# Fitting an antibody Fv to Protein RibT

This site on Protein RibT mixes hydrophobic side chains from a helix and several strands with acidic and basic residues. An antibody has to cover the nonpolar surface while giving nearby charges either a partner or access to water.

Target sequence: MLIRYKKSYEKIAMGLLSFVPSEKEIKVLLQTIRKYEEDEKWQLFLWKNGDDIIGVVGIHFKNDHEAEIEHISVNPSYRAQGVGRAIILALGTALGEDVRVVPSAAIKSYFENCFREEEKETKD

Starting Fv: VH: QVQLKQSGAELVRPGASVKLSCKASGYTFTSFDMNWLKKRPGQGLEWIARINPGTGKLYYNENFKDKATLTAEKSSSNVYMQLSSLTSEDSAVYFCARYPIVPLREKNDDYHVWGTGTTVTVSS VL: DIVMTQSQKFMSTSGGDRVSITCKTSQNVFFNVAWFQQKPGQSPKLLIYSEDDRHTGVSDRFTGSGSGTEFIFTISYAQSEDLADYFCHQYLSSPLTFGAGTKLELK

Co-folded model of the target and the binder:
Amino acid sequence: MLIRYKKSYEKIAMGLLSFVPSEKEIKVLLQTIRKYEEDEKWQLFLWKNGDDIIGVVGIHFKNDHEAEIEHISVNPSYRAQGVGRAIILALGTALGEDVRVVPSAAIKSYFENCFREEEKETKD
Amino acid sequence: QVQLKQSGAELVRPGASVKLSCKASGYTFTSFDMNWLKKRPGQGLEWIARINPGTGKLYYNENFKDKATLTAEKSSSNVYMQLSSLTSEDSAVYFCARYPIVPLREKNDDYHVWGTGTTVTVSS
Amino acid sequence: DIVMTQSQKFMSTSGGDRVSITCKTSQNVFFNVAWFQQKPGQSPKLLIYSEDDRHTGVSDRFTGSGSGTEFIFTISYAQSEDLADYFCHQYLSSPLTFGAGTKLELK
């Protein structure tokens, strides 16, 4: 289940973001989480599986009709189970039909793998 | 100052048609979709339809697709809704409303703008 | 169609008290919920959008909470100007749908 980031989730969100290569340095990670907290154009979401939070996805609104995925991470224990695809699909649904979801350069290969599977499902 | 001015009250007979108007001012008419909504006493609001005044693209609630027809006139910044085959169940206040479609974002104080409402009374 | 259910048709206040109104949705709408206030003879006024964000100029006495399928609208210190109809709204998917409303009345 996709939920909005709230300050109460700061520790788990930072833990998940720390798996993203650009966010390994503590100072960078802190700057990233503050940006998601303070700038309306930057929005962070969490993936809840039962009572556990196992994923994170961050977007940057480029304009009113386009959201760029800047960060995505899945708890290593839950990888290769389609969680990344589920997060991207839910994000596309949650943002509505008038907002296009696109990957950043850093996310492109991850997104294309999930996008390939998502496209087959939506055409079915 | 953004304003949506709606046409005056209508008293009509069952089986007739009526055309309601909504004149937009104070913003770029083609930059936002225009919605129509129905409010009956003691009942919730019902979304009827929306139109993109720039492209003419239309979205109808299935329950109203045979009842309502939306058009837009760019030259006068008017959106119209024609209601056909009127019955007593069509007696209501009808609102036009400018709705943001971009989730998680607020642009300014006039983002959600509602018209003044038009009362339609269908009497037998 | 996504059904928005407000189980409380009426709520009473003596003034200065905390009022909470619940809205349940028939399916997951994520954060795509808004709360409106409507007074007699007036157009609806947006108070809360995106589940818990206040619209510009709305008093911090009004708060939203919840997610997914269950949402709560709260007035922390009810005042006489708060006597109105309050209704939830989902804007995840067409058709856009609304709760039937809760009328806040003076006790």
């Amino acid at each position: 289940m996709l939920i909005r980031y709230k300050k109460s989730y700061e520790k788990i969100a930072m833990g998940l973001l720390s798996f993203v290569p650009s966010e390994k340095e503590i100072k960078v990670l802190l700057q990233t989480i503050r940006k998601y907290e303070e700038d309306e154009k930057w929005q962070l979401f969490l993936w809840k599986n039962g009572d556990d939070i196992i994923g994170v996805v961050g977007i940057h609104f480029k304009n009113d009709h386009e959201a760029e995925i800047e960060h995505i991470s899945v708890n290593p224990s839950y990888r290769a189970q389609g969680v990344g695809r589920a997060i991207i699909l839910a994000l596309g649904t949650a943002l509505g039909e008038d907002v296009r979801v696109v990957p950043s350069a850093a996310i492109k290969s991850y997104f294309e793998n999930c996008f390939r599977e998502e496209e087959k499902e939506t055409k079915d | 100052q953004v304003q949506l001015k709606q046409s005056g009250a209508e008293l009509v007979r069952p089986g007739a048609s009526v055309k309601l108007s909504c004149k937009a001012s104070g913003y770029t008419f083609t930059s936002f979709d225009m919605n129509w909504l129905k409010k009956r006493p003691g009942q919730g609001l019902e979304w009827i339809a929306r139109i993109n005044p720039g492209t003419g693209k239309l979205y109808y609630n299935e329950n109203f697709k045979d009842k309502a027809t939306l058009t837009a006139e760019k030259s006068s910044s008017n959106v119209y809704m024609q209601l056909s085959s009127l019955t007593s169940e069509d007696s209501a206040v009808y609102f036009c409303a400018r709705y943001p479609i971009v989730p998680l974002r607020e642009k300014n104080d006039d983002y959600h703008v509602w018209g003044t409402g038009t009362t339609v009374t269908v009497s037998s | 169609d996504i059904v928005m259910t407000q189980s409380q048709k009426f709520m009473s206040t003596s003034g200065g008290d905390r009022v909470s109104i619940t809205c349940k949705t028939s399916q997951n709408v994520f954060f795509n919920v808004a709360w409106f206030q409507q007074k007699p003879g007036q157009s609806p006024k947006l108070l809360i959008y995106s589940e818990d964000d206040r619209h510009t100029g709305v008093s911090d006495r009004f708060t939203g909470s919840g997610s997914g399928t269950e949402f709560i609208f709260t007035i922390s210190y009810a005042q006489s100007e708060d006597l109105a109809d309050y209704f939830c709204h989902q804007y995840l998917s067409s058709p856009l749908t609304f709760g039937a409303g809760t009328k806040l009345e003076l006790k």

HC and LC denote the antibody's heavy and light chains, and numbering runs sequentially along each chain. All structures and outcomes here were computed, and none was confirmed by experiment. Each design was compared with its parent sequence, the best one up to that point.

Design 1. R was changed to S at HC position 50, where the arginine formed salt bridges with target E97 and D98. Predicted affinity fell. Serine made no steady contact, probably because a short, neutral side chain could neither reach nor compensate this acidic pair.

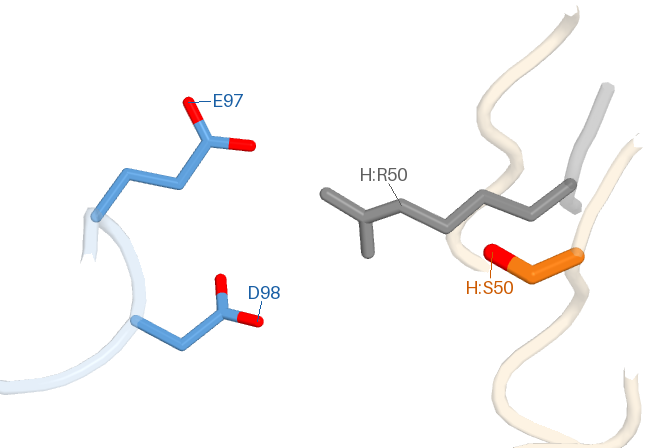
HC R to S at position 50 beside target E97 and D98, with the old side chain gray, the new one orange and target residues blue. Each close-up shows one of several predicted models, with close polar atoms joined by dashes; the text counts only contacts that most of the models share.

Design 2. Three mutations came together: R to L at HC position 105, K to Y at HC position 107, and F to T at LC position 30. HC R105 had contacted target F61 and D64, HC K107 had no steady partner, and LC F30 had covered target L2, A90, T93 and A94. The calculation strongly disfavored the combination. No reliable binding arrangement emerged, and no single mutation could be blamed.

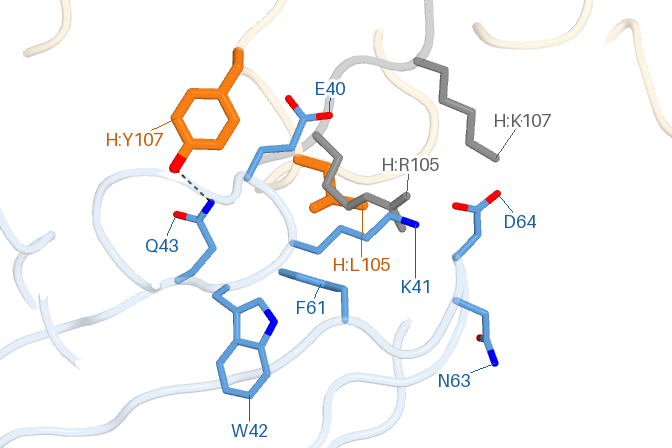
HC R to L at position 105 and K to Y at position 107, with target residues including E40, F61 and D64.

Design 3. The mutation was E to A at LC position 51, which had no steady target contact. The predicted effect was strongly negative. Alanine made none either, but HC L104 lost target F45, HC R105 lost target D64, and HC K107 picked up target E40. The glutamate may have supported the interface indirectly.

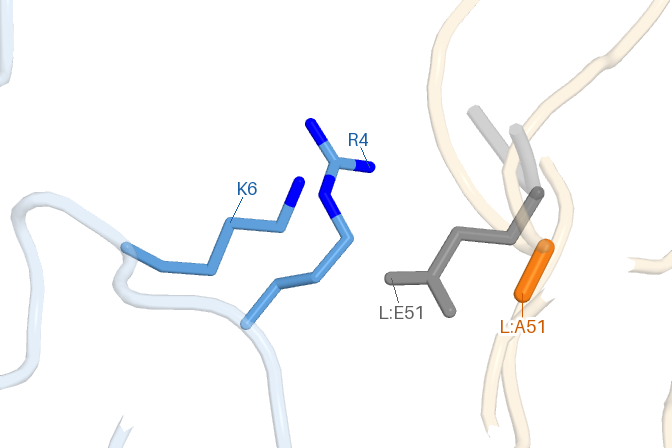
LC E to A at position 51, near target R4 and K6.

Design 4. N was changed to I at LC position 32, replacing a residue hydrogen-bonded to the backbone of target A94. Predicted affinity fell sharply. Isoleucine rested against that alanine, and other contacts rearranged. Its side chain cannot hydrogen-bond, so it probably left a backbone polar group unsatisfied.

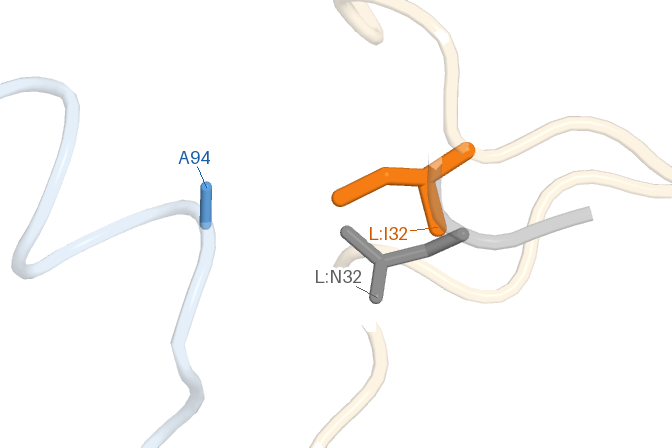
LC N to I at position 32, beside target A94.

Design 5. F to Q at LC position 30 replaced the ring lying against target L2, A90, T93 and A94. This was heavily disfavored by the calculation, which could no longer place the antibody reliably. The ring's fit may have helped set the docking orientation.

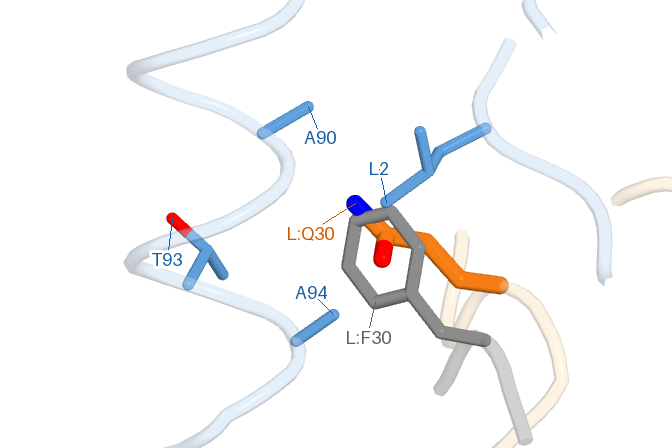
LC F to Q at position 30, with target L2, A90, T93 and A94.

Design 6. L was changed to G at HC position 104, whose side chain met target R4, Q43 and F45. Predicted affinity held about level, and the parent sequence was kept. Glycine only grazed target E40 and Q43, suggesting that the leucine contributed little or that added flexibility offset its loss.

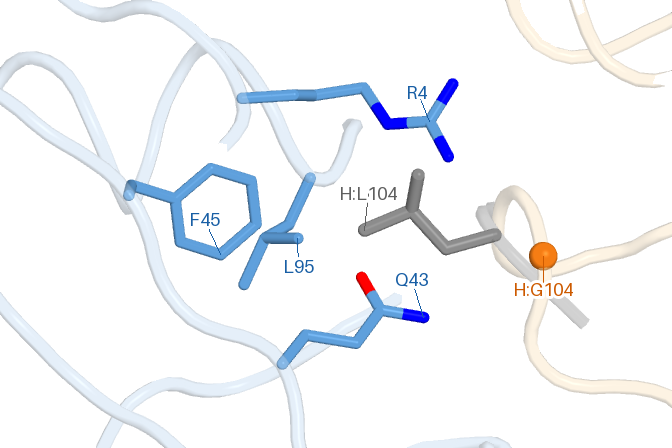
HC L to G at position 104, with target R4, Q43, F45 and L95.

Design 7. K to N at HC position 107 altered a CDR-H3 residue without a steady target partner. The predicted effect was negative. Asparagine also found no partner, while HC L104 lost target Q43. The contacts did not clearly explain the result.

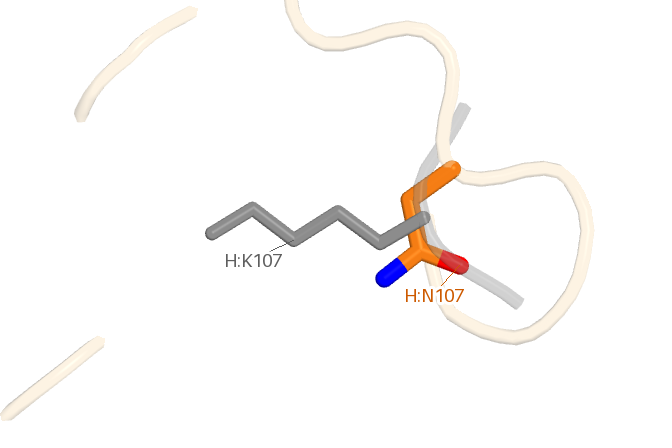
HC K to N at position 107, with the parent overlaid on the new pose.

Design 8. P was changed to V at HC position 103, where proline sat against target L95 and V99. The calculation disfavored it. Valine merely brushed target E40, and neighboring loop residues lost target Q43, F45 and D64. Proline restricts the backbone and may have held CDR-H3 in a suitable shape.

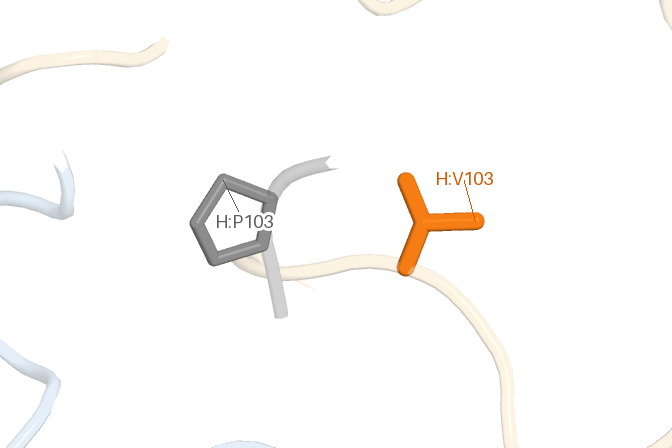
HC P to V at position 103, with the parent overlaid on the new pose.

Design 9. Y to R at HC position 111 altered a CDR-H3 residue with no steady target contact. Predicted affinity rose, and this design became the parent sequence. Arginine made no steady contact either, but HC I101 reached target H65 and HC E106 formed a salt bridge with target K41, while HC R105 lost its bridge to target D64. The benefit may have come from repositioning the loop or adding positive charge near an acidic surface.

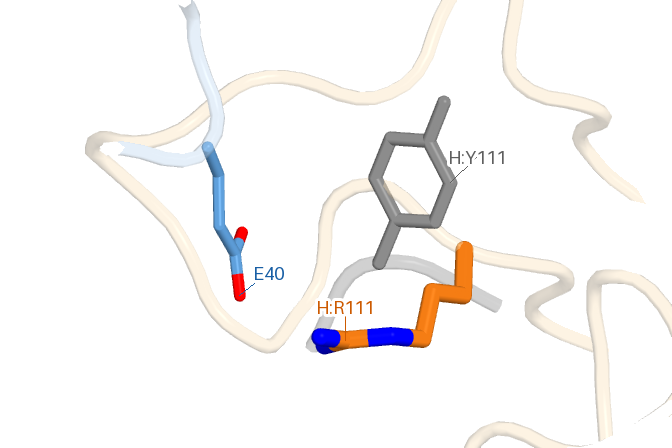
HC Y to R at position 111 and target E40, with the parent overlaid on the new pose.

Design 10. S was changed to T at LC position 94, then without a steady target contact. Predicted affinity fell. Threonine gained no contact, and the bridge between HC E106 and target K41 disappeared. How an extra methyl group had this effect was unclear.

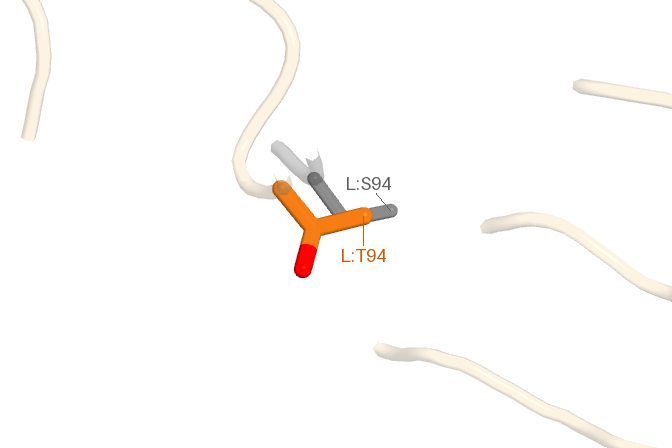
LC S to T at position 94.

Design 11. F to T at LC position 30 was now made alone, removing the ring from target L2, T93 and A94. The predicted effect was roughly neutral, so the parent sequence stayed. Threonine only skimmed target A94, but the antibody shifted, bringing HC L104 against target A94 and L95 and into a backbone hydrogen bond with target Q43. These contacts may have made up for the ring and for lost contacts with target H65 and K41.

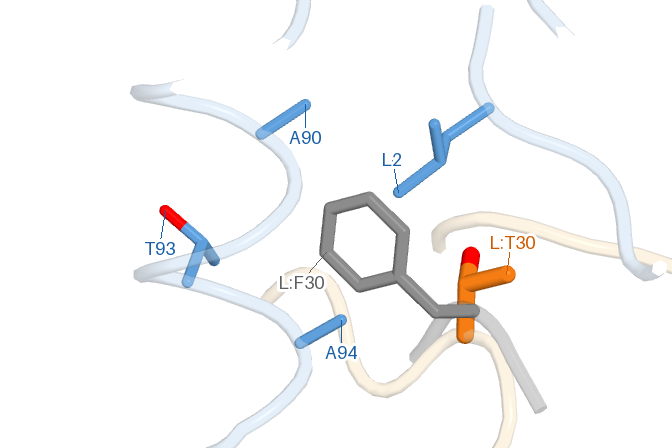
LC F to T at position 30, with target L2, A90, T93 and A94.

Design 12. R to L at HC position 105 was also made alone. In this parent, the arginine leaned on target E40 without a salt bridge. The calculation favored the mutation, and it was carried forward. Leucine nestled against target E40, K41 and F61, although HC E106 lost its bridge to that lysine. A nonpolar side chain plausibly suited the aromatic ring and the hydrocarbon portions of the two charged residues. Design 2 had included this mutation, but with other changes and a different parent.

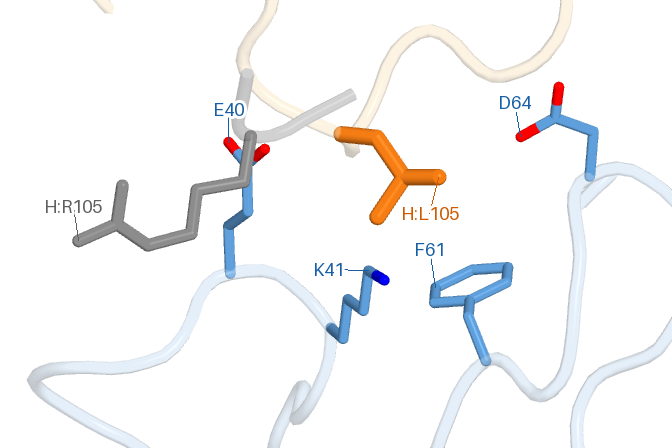
HC R to L at position 105 among target E40, K41, F61 and D64, with the parent overlaid on the new pose.

Design 13. The LC received F to M at position 30, E to Y at position 51, and D to T at position 52. The phenylalanine had covered target L2, T93 and A94, the glutamate had grazed target K6, and the aspartate had formed salt bridges with target R4 and K6. Predicted affinity fell steeply, with no dependable pose. Lost packing and lost charge pairing were both plausible causes, but could not be separated.

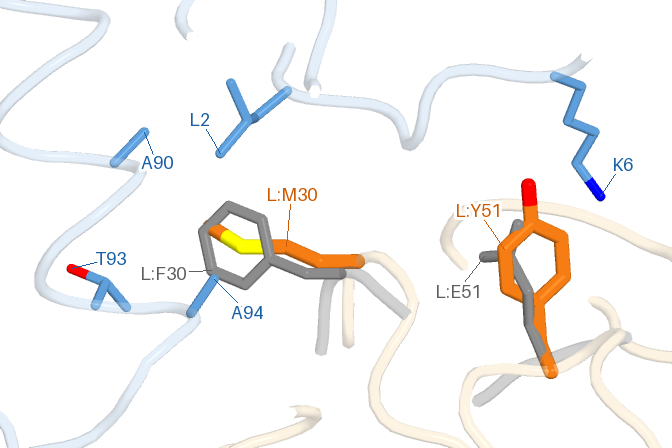
LC F to M at position 30 and E to Y at position 51, with target L2, K6, A90, T93 and A94.

Design 14. F was changed to I at LC position 30, again replacing the ring on target L2, T93 and A94. The predicted effect was large and negative. Isoleucine touched the same residues, so those contacts did not explain the loss. Perhaps its branched shape fitted less well than a flat ring, without the compensating shift seen with threonine.

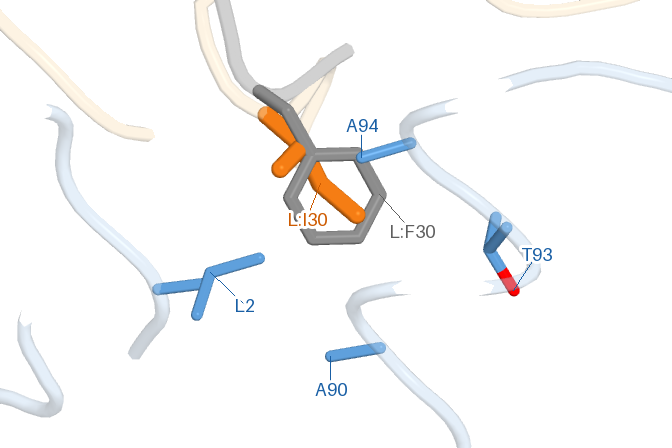
LC F to I at position 30, with target L2, A90, T93 and A94.

Design 15. The HC received E to P at position 106, N to D at position 108, and D to P at position 109. Of these, only HC E106 had steadily contacted the target, making a backbone hydrogen bond to its E40 while bringing two negative charges close. The predicted effect was positive, and all three entered the parent sequence. HC P106 just brushed target E40, and the other two still had no steady contact. Target D98 gained a salt bridge from HC K57 and a hydrogen bond from HC Y59, and HC V102 reached target V99. Reduced repulsion and a stiffer loop may have helped, though no mutation was tested alone.

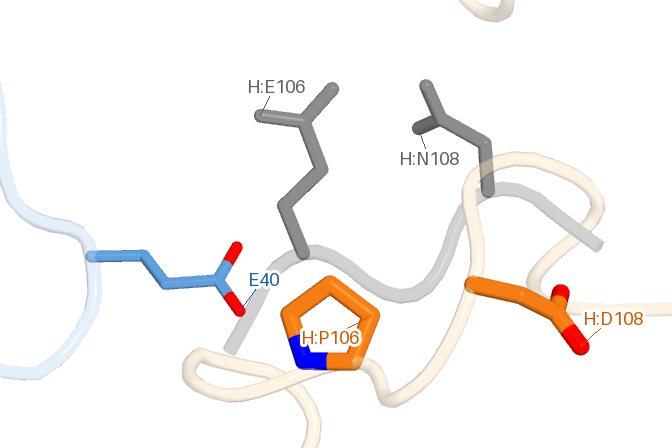
HC E to P at position 106 and N to D at position 108, with target E40.

Design 16. G was changed to S at HC position 54, which had no steady target contact. Predicted affinity was essentially unchanged, and the parent sequence was retained. Serine added no contact, and HC K57 lost its bridge to target D98, suggesting that this bridge mattered little.

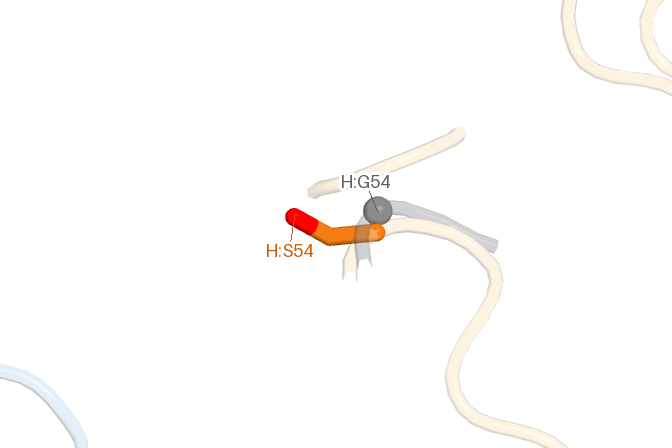
HC G to S at position 54.

The best sequence was design 15, which the calculation strongly favored over the start. All its mutations lay in HC CDR-H3: R to L at position 105, E to P at 106, N to D at 108, D to P at 109, and Y to R at 111.

Final Fv: VH: QVQLKQSGAELVRPGASVKLSCKASGYTFTSFDMNWLKKRPGQGLEWIARINPGTGKLYYNENFKDKATLTAEKSSSNVYMQLSSLTSEDSAVYFCARYPIVPLLPKDPDRHVWGTGTTVTVSS VL: DIVMTQSQKFMSTSGGDRVSITCKTSQNVFFNVAWFQQKPGQSPKLLIYSEDDRHTGVSDRFTGSGSGTEFIFTISYAQSEDLADYFCHQYLSSPLTFGAGTKLELK

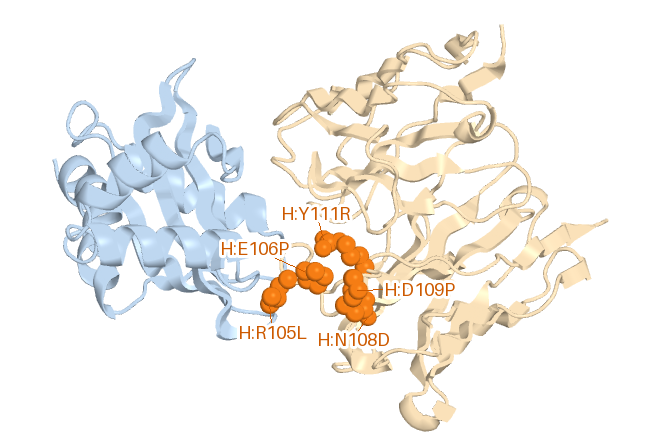
The final complex, with the target pale blue, the antibody pale orange and side chains that differ from the start as orange spheres.

On the LC, the predictions favored an aromatic ring at position 30 over target L2, A90, T93 and A94, and a hydrogen-bonding asparagine at position 32 against the backbone of target A94. LC D52 and D53 complemented target R4 and K6, although neither was tested alone. On the HC, they favored arginine at position 50 facing target E97 and D98, leucine at 105 beside target F61, arginine at 111, and the combination of P106, D108 and P109. The side chain at HC position 104 appeared dispensable in the starting sequence.

The predictions argued against glutamine or isoleucine at LC position 30, where threonine was tolerated with a shifted pose. They also favored keeping HC P103 and K107 and LC E51 and S94, even though the last three had no steady target contact when mutated alone. Overall, the preferred binder kept its charge pairs and helix contacts, and offered a nonpolar side chain rather than an acid near target E40.